User: The target is a TerD family protein from Gordonia: MTTTPDRLAVITVAIEWDGARTPAGIDLDLAALVLGDDGTVLSDDYFAFFNQHDTPEKAVRLVGGNAHDPRESLTIDTLLLPPKAREVAIVVTVYDNADVFGRFEAATISAADSSCGALAEYSLSAGQPDVRALVYARLVLEDGKWRFRATAERHASLLSIASAFGVNT

The starting design is an 83-residue minibinder: SREEKLREALEKLREEMEKAFEEIIRGGKGEILMIFILRDVLKRVLREYKDYLRDEDLYRIRERYDELFEEFFERYKEYKERQ

How does it sit on the target?

Expert: Every structure and binding outcome here comes from computation, not experiment. The binder presents its second helix. Its I32, L33, I35 and F36 cover a largely hydrophobic target patch that includes F47, F49, F50, L158, L159 and V167. Farther along, binder R39 and R47 form salt bridges with target D29 and D96, while binder K43 rests against target Y95.

User: Taking this as the parent sequence, what do the mutations L46->W and R47->M do?

Expert: Predicted affinity holds about level, so the parent sequence stays. In helix 2, L46 has no lasting target contact, whereas tryptophan reaches target A24 and G25 and hydrogen-bonds to the A24 backbone. Methionine gives up the salt bridge to target D96. Elsewhere, binder D55 meets target A24 and binder R62 pairs with target D27. Gains and losses may cancel.

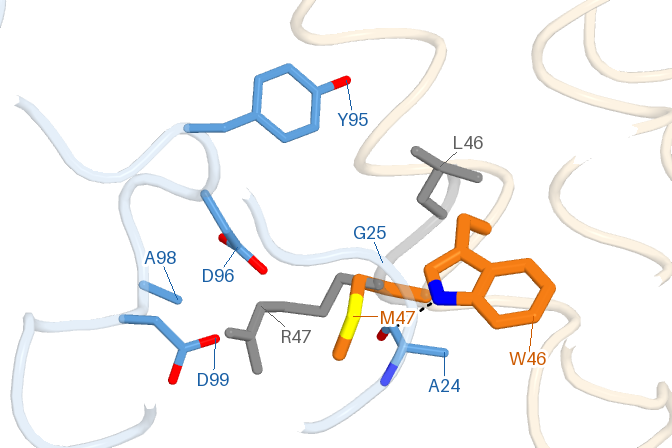
L46->W and R47->M near target A24, G25 and D96, with old side chains gray, new ones orange and target residues blue. These views use one predicted model apiece and draw its polar contacts as dashes; the description keeps to bonds found in a majority of the models.

User: What about F36->W with D55->N?

Expert: The pair ranks far lower and is dropped. Binder F36 sits among target F47, F49, F50, L158 and L159, while D55, in helix 3, has no regular partner. The variant cannot be placed reliably. Crowding by the larger ring is plausible, but this step cannot separate the mutations.

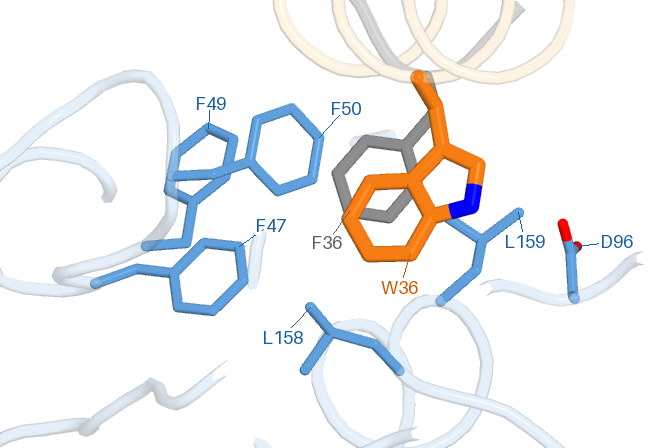
F36->W amid target F47, F49, F50, L158 and L159.

User: And R47->K alone?

Expert: The ranking is essentially unchanged, and the parent sequence stands. Lysine keeps the charge but loses the salt bridge to target D96, suggesting that this bridge contributes little.

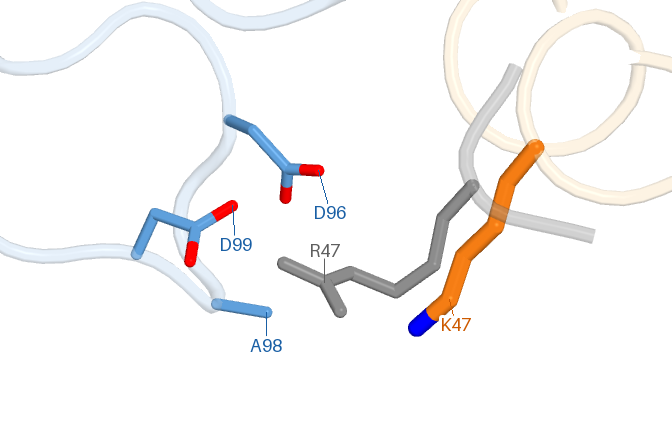
R47->K beside target D96.

User: How do G30->P and I35->F fare?

Expert: Predicted affinity rises, and both enter the parent sequence. In the loop before helix 2, proline meets target N168 and T169, which glycine did not engage. Phenylalanine keeps isoleucine's contacts with target F49 and N51 but loses F50. A stiffer loop or a broader aromatic face could each help, though neither is tested alone.

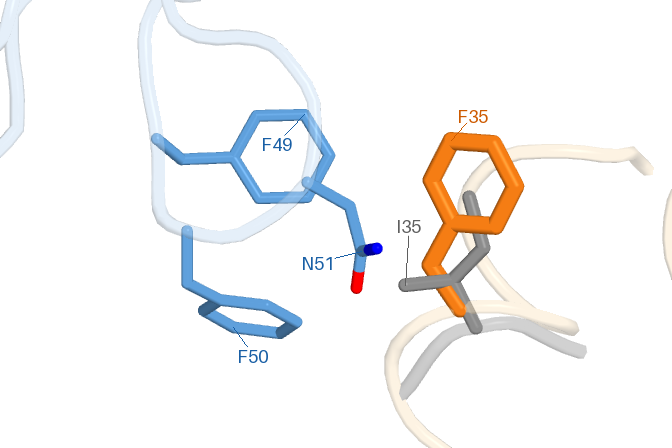
I35->F beside target F49, F50 and N51.

User: What happens with F36->Y and E63->S?

Expert: This variant ranks far lower, has no dependable binding arrangement, and is discarded. Binder E63, in helix 3, has no persistent target contact, so suspicion falls on position 36, where tyrosine would bring a hydroxyl into hydrophobic surroundings.

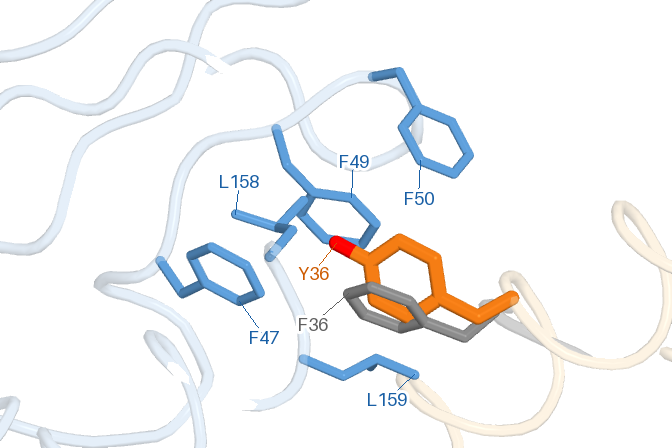
F36->Y among target F47, F49, F50, L158 and L159.

User: And R39->V with K43->N?

Expert: Predicted affinity falls steeply, so neither is kept. Binder R39 pairs with target D29 and lies along F50 and Y95, while binder K43 touches target Y95 and D96. The shorter replacements probably cannot span those distances, but the variant's placement is too uncertain to tell.

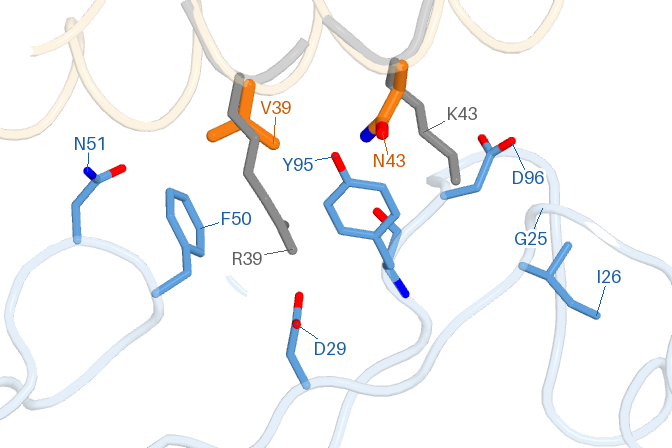
R39->V and K43->N near target D29, Y95 and D96, with the variant laid onto the earlier design's pose.

User: What does F36->W do by itself?

Expert: It ranks far lower and is rejected, again with no trustworthy placement. Tryptophan alone is therefore enough to cause the drop. The target's hydrophobic pocket appears to fit phenylalanine with little room to spare.

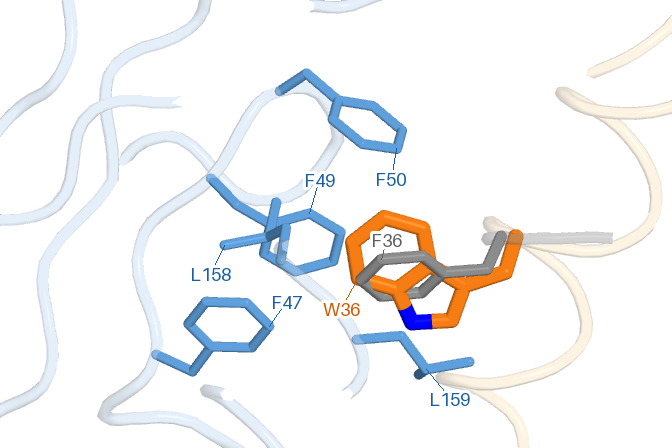
F36->W against target F47, F49, F50, L158 and L159.

User: How about L33->I?

Expert: Predicted affinity falls, so leucine stays. In the parent sequence it touches target L159 and T169, while isoleucine reaches only L159. Branching closer to the backbone seems to suit this spot less well.

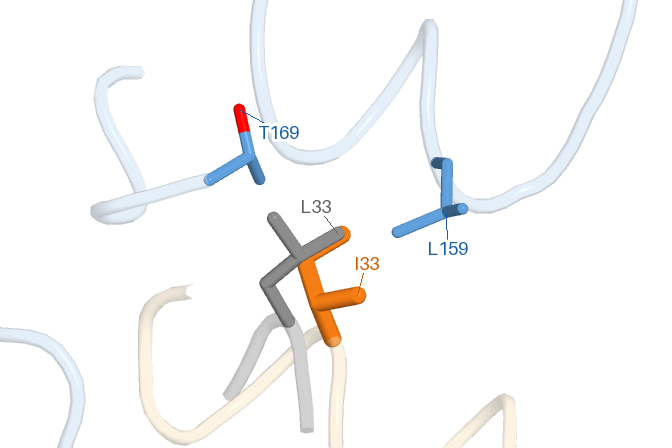
L33->I near target L159 and T169.

User: What comes of I32->N with E63->S?

Expert: The pair ranks lower and is set aside. Binder I32 nestles against target D44, F47, F49 and V167, of which asparagine retains only V167. Binder F36 also loses target F49, while the new serine just grazes target A67. A polar group at the hydrophobic patch is the likelier cause.

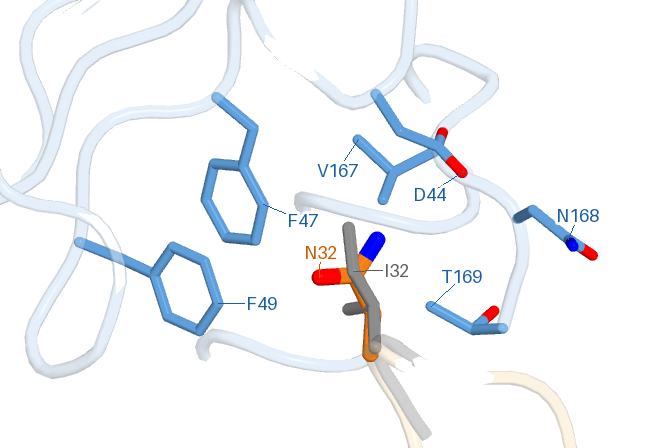
I32->N near target D44, F47, F49 and V167.

User: And F35->P with D40->G?

Expert: Predicted affinity falls, leaving the parent sequence as it is. Proline keeps target F49 and N51 and adds F50, while glycine loses only aspartate's faint touch on target N97. The contacts do not explain the drop, but both replacements tend to destabilize helices, and both lie in helix 2.

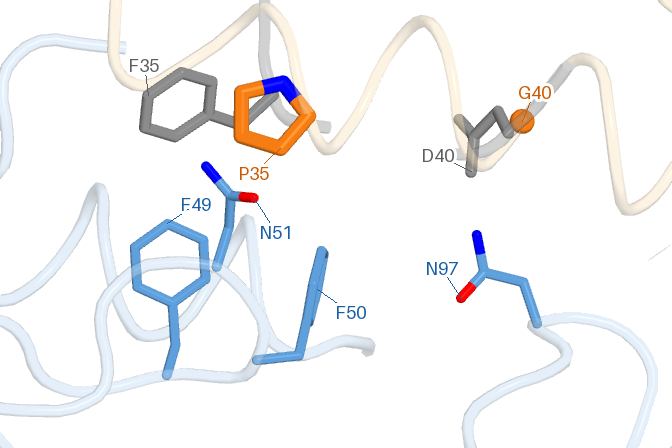
F35->P and D40->G near target F49, F50, N51 and N97.

User: What does K43->Q do?

Expert: It ranks higher and joins the parent sequence. Like lysine, glutamine lies against target Y95 and D96, but its amide also hydrogen-bonds to the Y95 backbone. Binder R47 settles against target D96 too. The new hydrogen bond is a likely source of the gain.

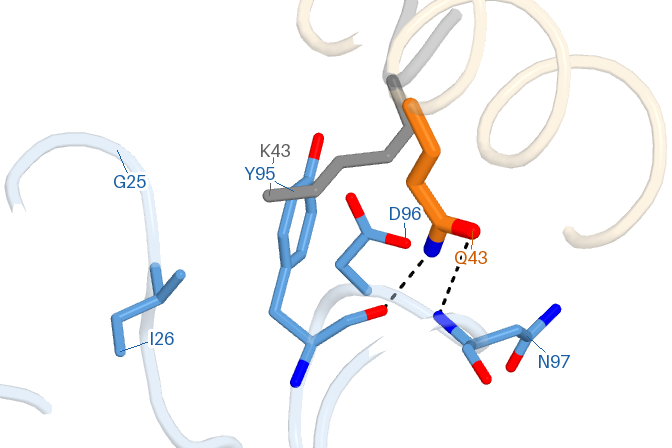
K43->Q beside target Y95 and D96.

User: How does R39->V fare with L58->K?

Expert: Predicted affinity falls sharply, and both are discarded. Valine keeps target Y95 but loses F50 and the D29 salt bridge. Binder I32, F36 and R47 also slip from target F47, F50 and D96, respectively. Position 58, in helix 3, stays clear of the target either way. Losing arginine probably loosens the whole helix, although the lysine could disturb the binder's fold.

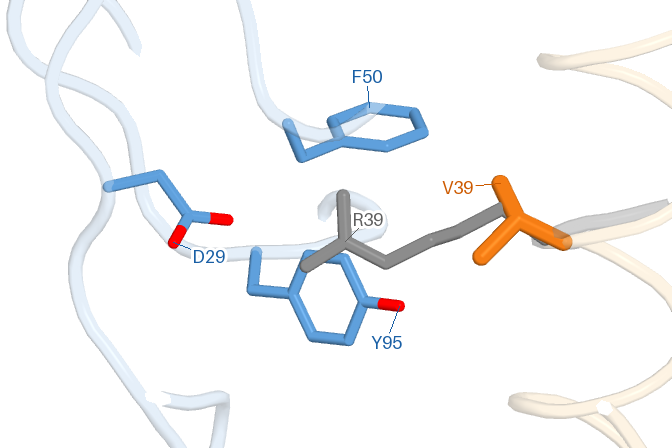
R39->V near target D29, F50 and Y95.

User: What about P30->R and F35->Y?

Expert: Together they rank lower and are not adopted. Arginine keeps target N168 but loses proline's contact with T169. Tyrosine meets target F49 and N51 as phenylalanine does. The lost contact or a looser loop may be responsible, but the hydroxyl cannot be ruled out.

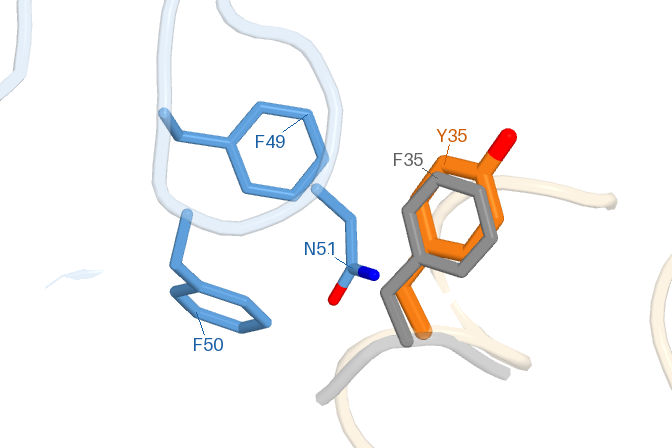
F35->Y beside target F49, F50 and N51.

User: And E31->R with F69->V?

Expert: Predicted affinity rises, and the parent sequence takes both. Binder E31, early in helix 2, has no stable partner, whereas arginine forms a salt bridge with target D45 and a hydrogen bond with Q52. In helix 3, valine retains only a trace of phenylalanine's contact with target N51. Reversing the charge near an acidic loop probably helps, though it is not tested separately.

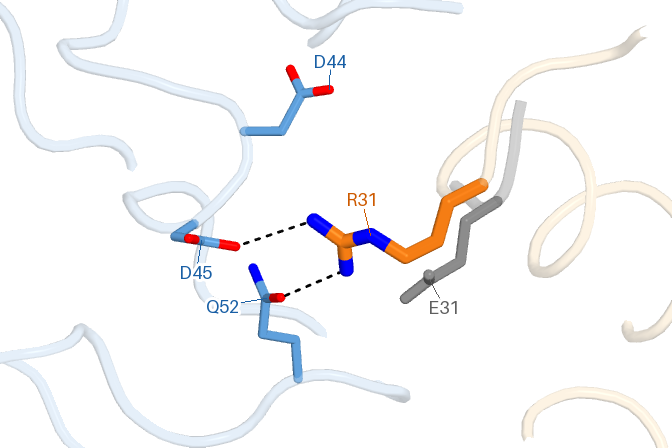
E31->R near target D44, D45 and Q52.

User: What do F36->E and R39->Y give?

Expert: The variant ranks far lower, cannot be positioned with confidence, and is dropped. Glutamate would put a charge in the target's hydrophobic pocket, and tyrosine cannot replace arginine's salt bridge to target D29. Either could account for the result.

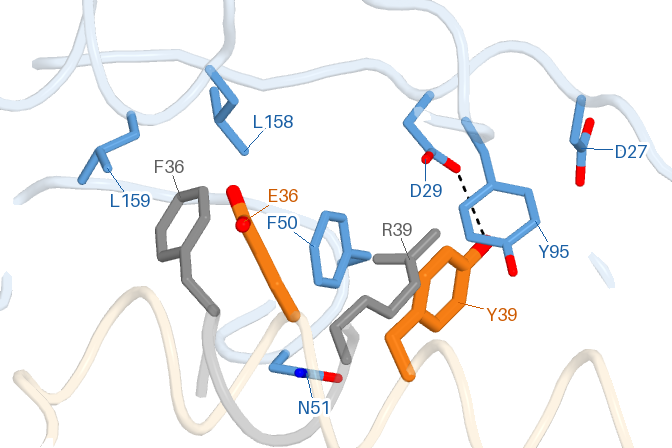
F36->E and R39->Y near target D29, F50, Y95, L158 and L159.

User: Which design is best overall?

Expert: The one carrying G30->P, E31->R, I35->F, K43->Q and F69->V: SREEKLREALEKLREEMEKAFEEIIRGGKPRILMFFILRDVLQRVLREYKDYLRDEDLYRIRERYDELVEEFFERYKEYKERQ

It ranks far higher than the start, and its interface is predicted with confidence. Helix 3 supports helix 2, with binder Y59 against target A67 and binder R62 paired with target D27.

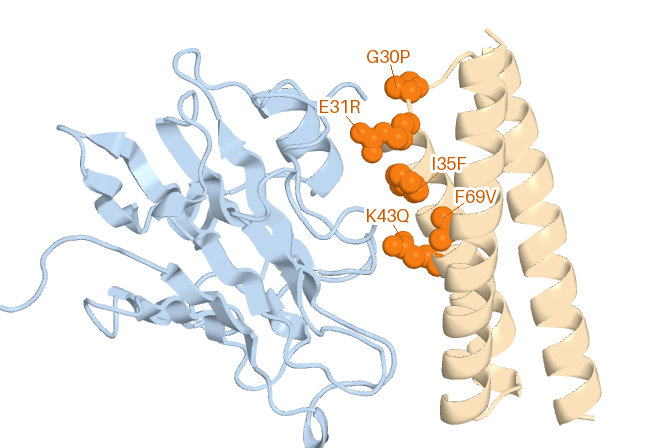
The final complex, with the target pale blue, the binder pale orange and side chains that differ from the start as orange spheres.

User: What does this target want from a binder?

Expert: The predictions favor a helix with phenylalanine at 36, flanked by I32 and L33, covering the target's hydrophobic patch. They also favor arginine at 39 to reach target D29, and glutamine at 43 to hydrogen-bond to the target's Y95 backbone. Binder P30, R31 facing target D45, and F35 belong to the favored design, though each arrives with another mutation. Position 47 appears more forgiving.

They disfavor tryptophan at 36 and isoleucine at 33. On evidence from paired mutations, it also seems best to avoid polar groups at 32 or 36, losing the arginine at 39, and proline or glycine within the binding helix.